Mutating a nanobody against a cold-shock protein

The target was a cold-shock protein from the Telluria group.

Target sequence: MITHTGTIHWFSRLKGIGQIRPDAGGYDVMADIGDFVETQPPGALADKLVAYQLDTSALGGRATQIHVVRRI

Starting nanobody, numbered sequentially along the chain: QVQLQESGGGLVQAGGSLRLSCAASGRGFEVLVMGWFRQAPGTEREFVAAILFFGDITYYADSVKGRFTISIDKAKNTVYLQMNSLKPEDTAVYYCAAYVRYPDGKSEQYWGQGTQVTVSS

Co-folded model of the target and the binder:
Amino acid sequence: MITHTGTIHWFSRLKGIGQIRPDAGGYDVMADIGDFVETQPPGALADKLVAYQLDTSALGGRATQIHVVRRI
Amino acid sequence: QVQLQESGGGLVQAGGSLRLSCAASGRGFEVLVMGWFRQAPGTEREFVAAILFFGDITYYADSVKGRFTISIDKAKNTVYLQMNSLKPEDTAVYYCAAYVRYPDGKSEQYWGQGTQVTVSS
């Protein structure tokens, strides 16, 4: 399994969906709130760093097992 | 249950145009994303274009940028793919796909049966 990293480009809490810009480049991948490993507290998710698994069978790619990572 | 109905495929000469349509029918779901994939014989299924229903944000494969345009009619849960300046390498079965959300918070992805697009030289 290859772990991917990226930055949340935008995220709608109302719709429970957003997009991650991969660090490696390419198209943004879809992020679903239900795919975050930990329940995220209220507040903006944009610009947070994440690690994730990539499901390439989904439309435009989908992140699964999403973990928000801390900056050093 | 979500059912996807594709239409608009066919045979066209190089340089021509086609418009594909796909409607998501059923009840009790919200469409979040719709899009198109394609597959030529002996190749892997490849992404073509996608559109997010709530933000109208679009994505295109590099191979189709500037030639293909994806659009939606949200009231009909329908996605369209306008394909201009078609090339023989665009020949493939085009699959509609939809990502939907149910009231219980679960999401599911559905695929259409595919529609053949053939571009002759």

All structures here were predicted, and the verdicts on binding were computed from them rather than measured.

The first mutant changed Leu52 to Phe and Phe54 to Ala in the binder's CDR2 loop. Both old residues touched target Trp10, and Phe54 also reached target Lys15 and Ile17. The pair ranked better and became the incumbent, the best design so far. Phe52 spread across target Trp10, Ile17, Gln19 and Met30, while Ala54 kept only Lys15. A broad ring at 52 probably covered this largely nonpolar patch well enough to offset the losses, including binder Tyr59's hydrogen bond to target Gln19.

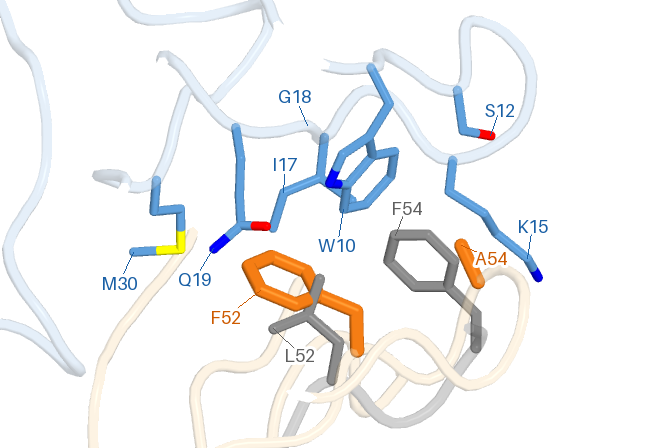
Leu52 to Phe and Phe54 to Ala, with old side chains gray, new ones orange, and target residues including Trp10, Lys15 and Ile17 blue. The close-ups each come from a single predicted structure, whose polar contacts are dashed; only those that persist from model to model count as bonds in the text.

Next came Leu32 to Thr in CDR1, with Tyr99 to Phe and Arg101 to His in CDR3. Leu32 and Tyr99 rested on target Ile17, and target Asp32 took a hydrogen bond from Tyr99 and a salt bridge from Arg101. This mutant ranked far worse and could not be placed reliably on the target. Losing both hydroxyl and positive charge may have left Asp32 poorly partnered.

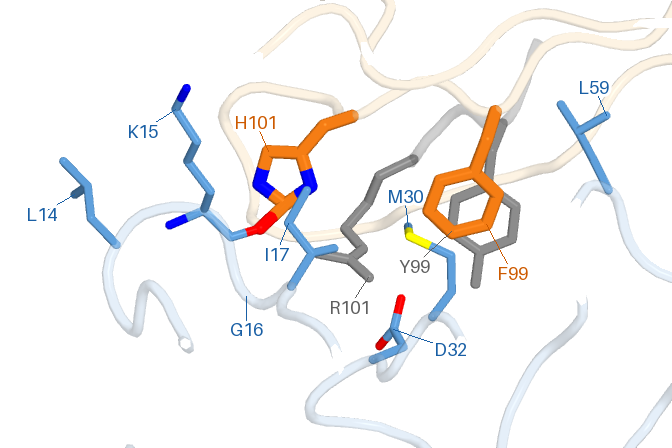
Tyr99 to Phe and Arg101 to His near target Lys15, Met30 and Asp32.

Leu32 to Ile was paired with Phe52 to Met, altering residues that both touched target Ile17. The result ranked worse. Ile32 kept that contact, and Met52 reached target Trp10, Ile17 and Met30 but not Gln19. A flexible chain may fit there less well than a flat ring, although neither mutation was isolated.

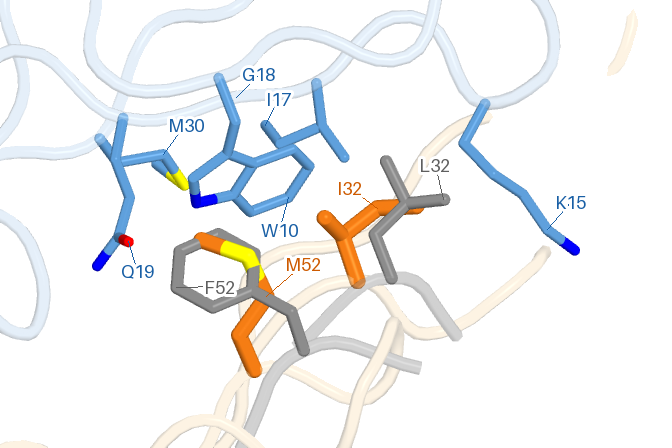
Phe52 to Met and Leu32 to Ile beside target Trp10, Ile17 and Gln19.

Another mutant combined Val31 to Pro in CDR1 with Tyr99 to His and Glu108 to Lys in CDR3. Only Tyr99 had steady contacts, lying against target Ile17, Met30 and Arg62 and hydrogen-bonding to Asp32. The combination ranked better, and all three were carried forward. His99 gave up Ile17 but kept the rest and also packed against Asp32, while Pro31 and Lys108 made no lasting contact. A compact polar ring may suit this partly charged spot, though the other mutations could have contributed through loop shape.

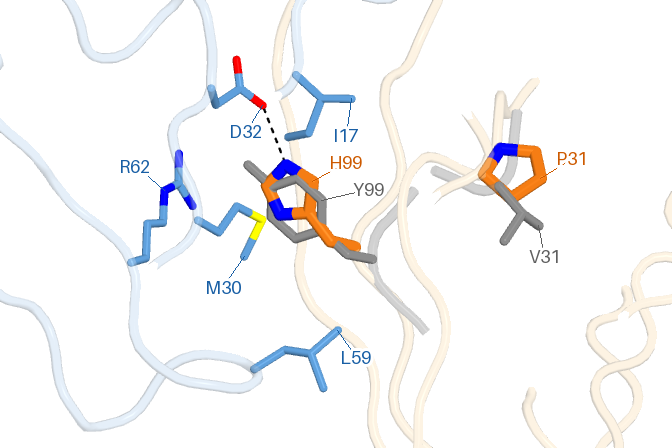
Tyr99 to His and Val31 to Pro, with target Met30, Asp32 and Arg62.

Phe53 to Trp and Tyr59 to Gly in CDR2 were then tried with His99 to Trp. Phe53 grazed target Lys15, Tyr59 lay against target Tyr27 and Asp28, and His99 bonded to target Asp32. These mutations were expected to hurt greatly, and no dependable binding geometry emerged. Crowding at 99 and loss of the ring at 59 were both plausible causes.

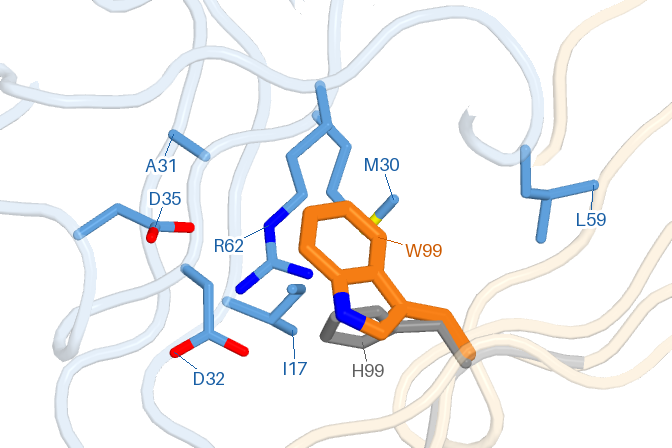
His99 to Trp, laid onto the earlier design's pose, near target Met30, Asp32 and Arg62.

Phe52 to Leu, made alone, restored the starting residue where the ring now touched target Trp10, Ile17 and Gln19. It ranked far worse than the incumbent. Leucine reached only Trp10. This isolated the value of Phe52 in this background, most likely its wider coverage of the patch.

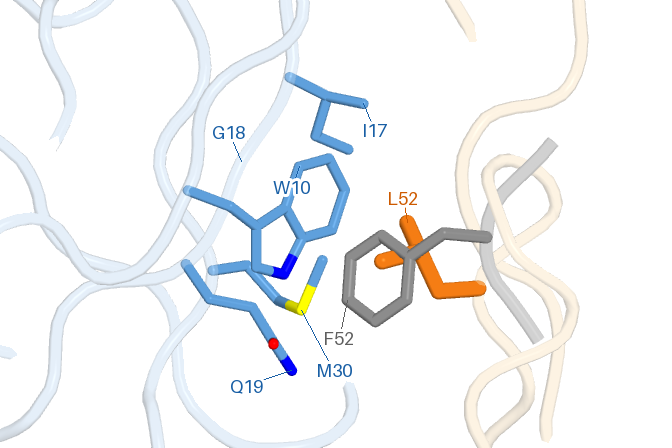
Phe52 to Leu beside target Trp10, Ile17 and Gln19.

Phe52 to Lys replaced the same ring, over target Trp10 and Ile17, with a long charged chain. The mutant ranked far worse, and its placement was uncertain. Burying a charge against nonpolar side chains is costly, which probably counted against it.

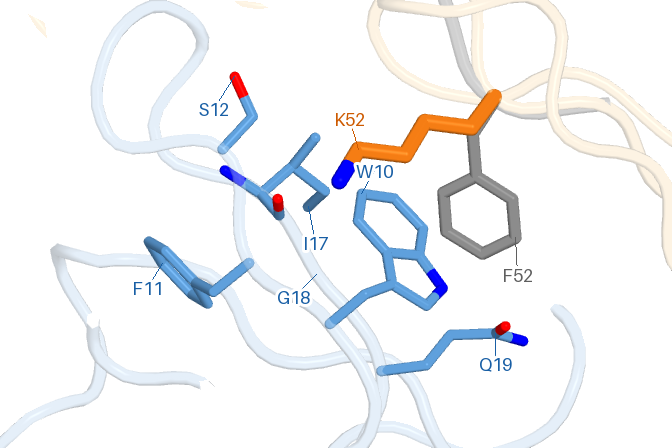
Phe52 to Lys, laid onto the earlier design's pose, near target Trp10, Ile17 and Gln19.

His99 to Tyr returned the original side chain to the position touching target Met30, Asp32 and Arg62. The reversal was expected to hurt. Tyrosine kept the Met30 contact and the Asp32 hydrogen bond, but leaned on target Ile17 and Leu59 instead of Asp32 and Arg62. Binder Arg101 also lost its bond to the backbone of target Gly16. Histidine's advantage therefore seemed to lie in its fit, since either ring could make the hydrogen bond.

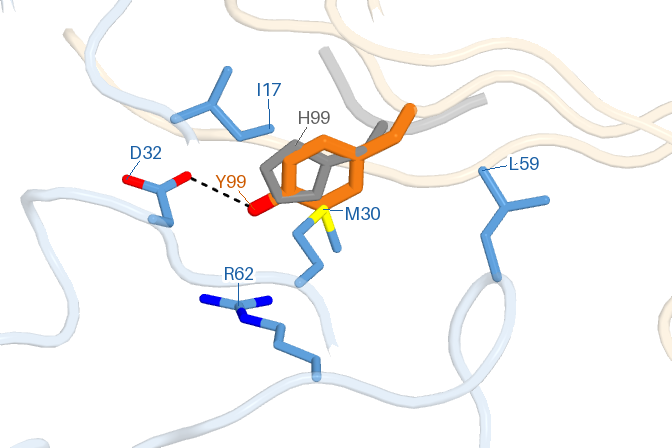
His99 to Tyr among target Ile17, Met30, Asp32, Leu59 and Arg62.

Leu32 to Ile was next combined with Tyr59 to Phe. Leu32 only brushed target Lys15, Ile17 and Asp32, whereas Tyr59 packed against target Tyr27 and Asp28 and hydrogen-bonded to the latter's backbone. The pair ranked far worse, without a trustworthy pose. The missing hydroxyl was one suspect, but isoleucine's branching near the backbone could also have disturbed CDR1.

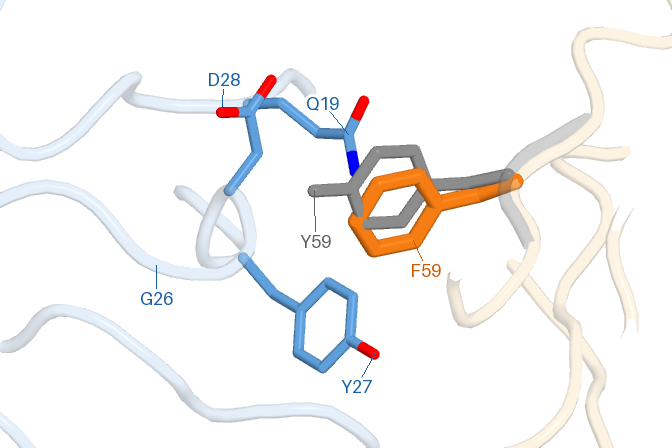
Tyr59 to Phe, laid onto the earlier design's pose, near target Gln19, Tyr27 and Asp28.

Leu32 to Thr and Phe53 to Lys put polar side chains at two positions that lightly touched target Lys15. A far worse ranking followed, and the complex could not be modelled with confidence. Such faint contacts did not explain so large a drop. Repulsion between the new lysine and target Lys15 was one possibility.

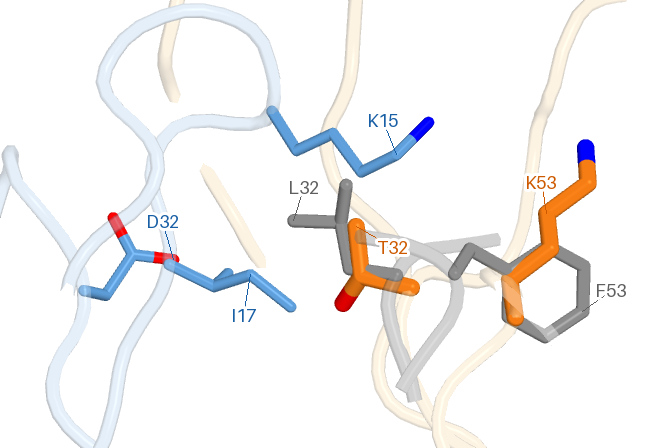
Leu32 to Thr and Phe53 to Lys near target Lys15, Ile17 and Asp32.

Phe52 to His tested a different ring against target Trp10, Ile17 and Gln19. It was expected to hurt badly, and left the binding geometry unresolved. Aromatic character alone was apparently insufficient, perhaps because histidine is smaller and more polar.

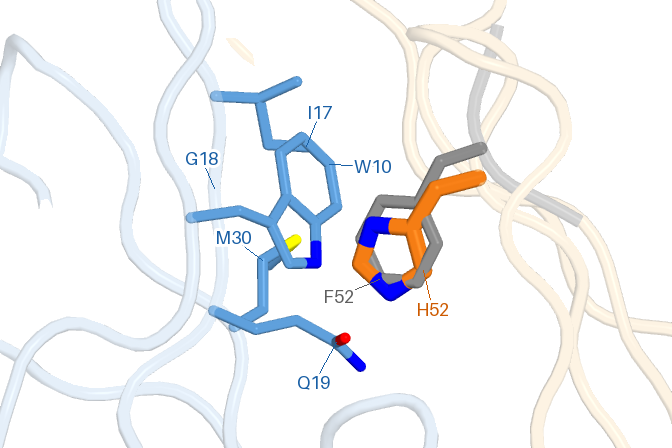
Phe52 to His beside target Trp10, Ile17 and Gln19.

Phe52 to Tyr, His99 to Arg and Arg101 to Ser came together. Phe52 covered the target's Trp10 patch, His99 and Arg101 engaged target Asp32, and Arg101 also bonded to the target backbone at Lys15 and Gly16. The mutant ranked far worse and had no reliable placement. Arginine at 99 may have been unable to replace the bonds made from 101, though the added hydroxyl at 52 could also have mattered.

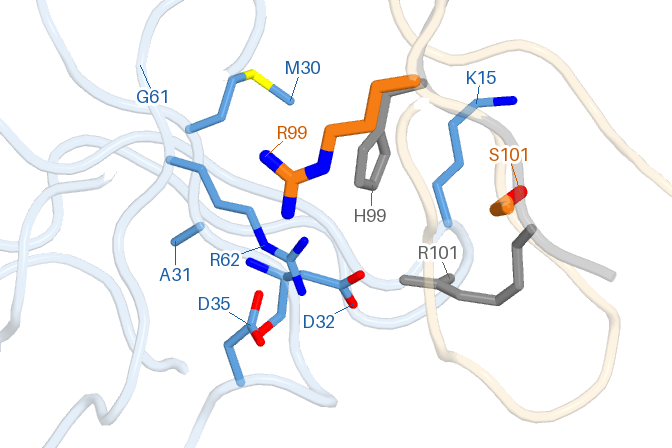
His99 to Arg and Arg101 to Ser near target Lys15, Asp32 and Arg62.

Thr58 to Pro altered a CDR2 residue with no persistent target contact. It ranked better and became the incumbent. Proline made no steady contact either, but the interface shifted. Binder Tyr59 left target Tyr27 and hydrogen-bonded to the backbone of target Leu59, binder Phe47 replaced Phe37 against that leucine, and binder Arg45 met target Ala58. Proline restricts the backbone, so it may have helped by positioning its neighbours.

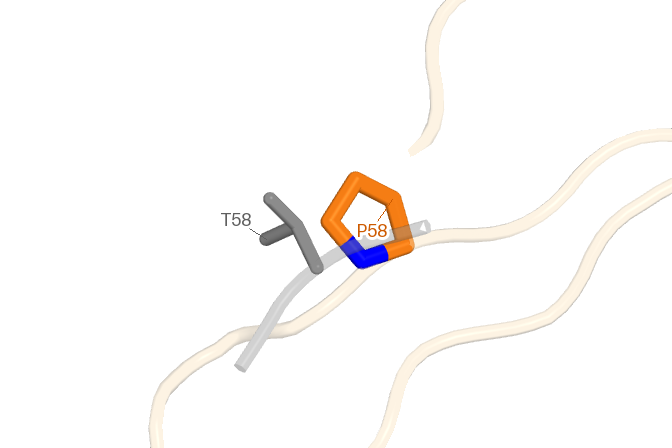
Thr58 to Pro, with no target residue close enough to be drawn.

Ile57 to Leu in CDR2 accompanied Ser107 to Thr and Gln109 to Met in CDR3. Ile57 rested on target Trp10, Ser107 now hydrogen-bonded to target Asp32, and Gln109 skimmed the surface around target Ala58. Together they ranked far worse, yielding no convincing pose. Altered branching beside Trp10 or an extra methyl beside Asp32 might have spoiled a close fit, but the effects could not be separated.

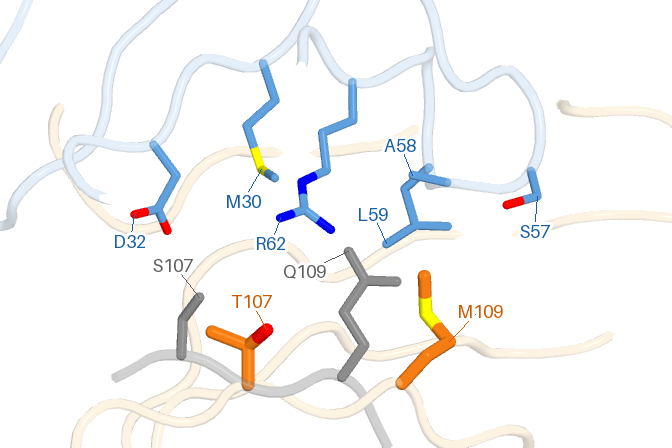
Gln109 to Met and Ser107 to Thr near target Asp32, Ala58 and Leu59.

Another mutant carried Tyr59 to Thr, Ala98 to Val and Arg101 to Ile. Tyr59 bonded to the backbone of target Leu59, a residue that Ala98 in CDR3 just grazed, and Arg101 linked target Asp32 with the Lys15 and Gly16 backbone. The set was expected to hurt severely, and its position on the target was uncertain. Isoleucine's side chain can form none of arginine's polar bonds, which was probably part of the cost.

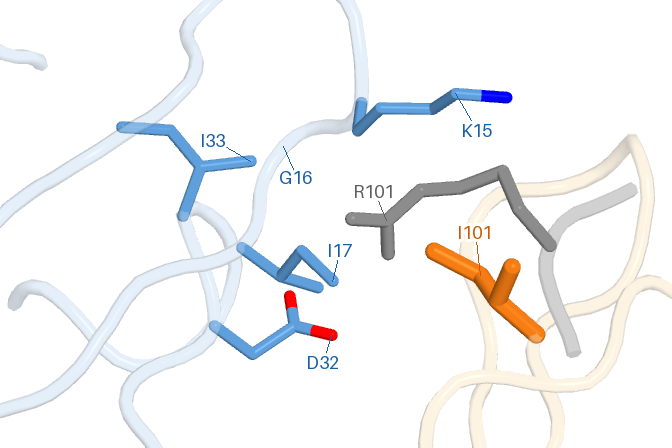
Arg101 to Ile beside target Lys15, Gly16 and Asp32.

Glu30 to Asp in CDR1, Tyr59 to Trp and Arg101 to Lys each stayed within a chemical class. Glu30 formed a salt bridge with target Lys15, Tyr59 bonded to the target backbone, and Arg101 held both backbone and target Asp32. This mutant ranked far worse. The salt bridges survived, but Lys101 lost the backbone bonds, and Trp59 traded its bond for packing against target Tyr27 and Gly60. Preserving charge was apparently not enough, and the backbone hydrogen bonds may have been the important loss.

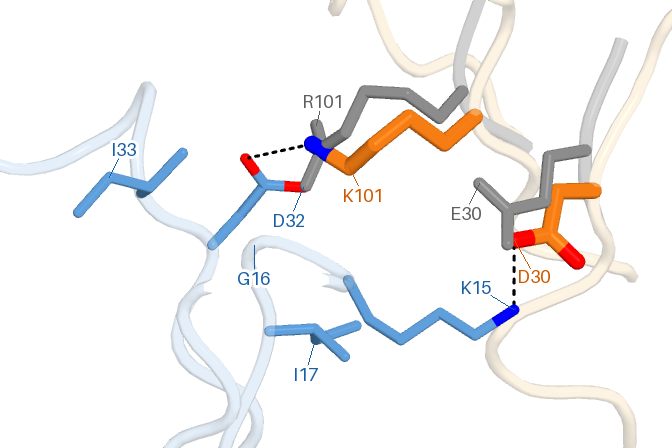
Arg101 to Lys and Glu30 to Asp near target Lys15, Gly16 and Asp32.

Phe52 to Trp and Tyr59 to Ile were tried with Ala97 to Asn in CDR3. Phe52 lay across target Trp10, Ile17, Gln19 and Met30, while Tyr59 and Ala97 met the backbone and surface of target Leu59, respectively. The outcome was a far worse ranking, with no well-defined complex. Excess bulk at 52, the lost tyrosine or a polar amide against leucine could each have contributed.

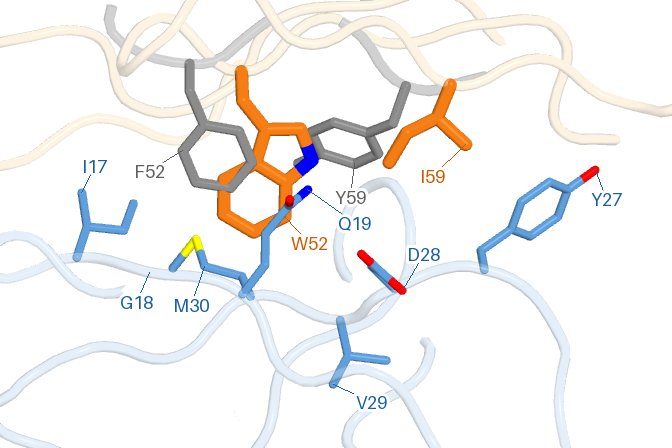
Phe52 to Trp and Tyr59 to Ile near target Ile17, Gln19, Tyr27 and Met30.

The best design overall was the incumbent established by Thr58 to Pro, which also carried Val31 to Pro, Leu52 to Phe, Phe54 to Ala, Tyr99 to His and Glu108 to Lys. It ranked far better than the start, with a confidently predicted interface.

Final sequence: QVQLQESGGGLVQAGGSLRLSCAASGRGFEPLVMGWFRQAPGTEREFVAAIFFAGDIPYYADSVKGRFTISIDKAKNTVYLQMNSLKPEDTAVYYCAAHVRYPDGKSKQYWGQGTQVTVSS

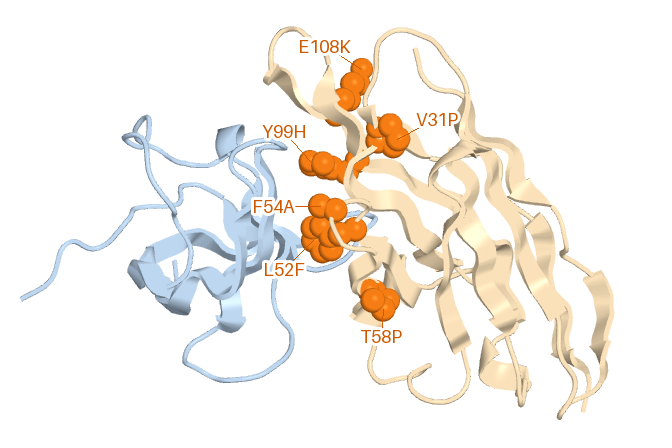
The whole final complex, with the target pale blue, the binder pale orange, and side chains that differ from the start as orange spheres.

Against this target, the predictions favored phenylalanine at binder position 52, covering target Trp10, Ile17, Gln19 and Met30, with binder Ile57 also on Trp10. Around target Asp32 they favored a polar cluster of binder His99, Arg101 and Ser107, with the arginine also reaching the target backbone and binder Glu30 pairing with target Lys15. The target loop around Ala58 and Leu59 was held by packing from binder Val33, Phe37, Arg45, Phe47, Ala97 and Trp111, and by a hydrogen bond from Tyr59, with proline preferred next door at 58.

The clearest things to avoid were leucine, lysine or histidine at binder position 52 and, less severely, tyrosine at 99. Every mutant that replaced binder Leu32, Tyr59 or Arg101 also ranked worse, so the predictions favored keeping them, though none was tested alone.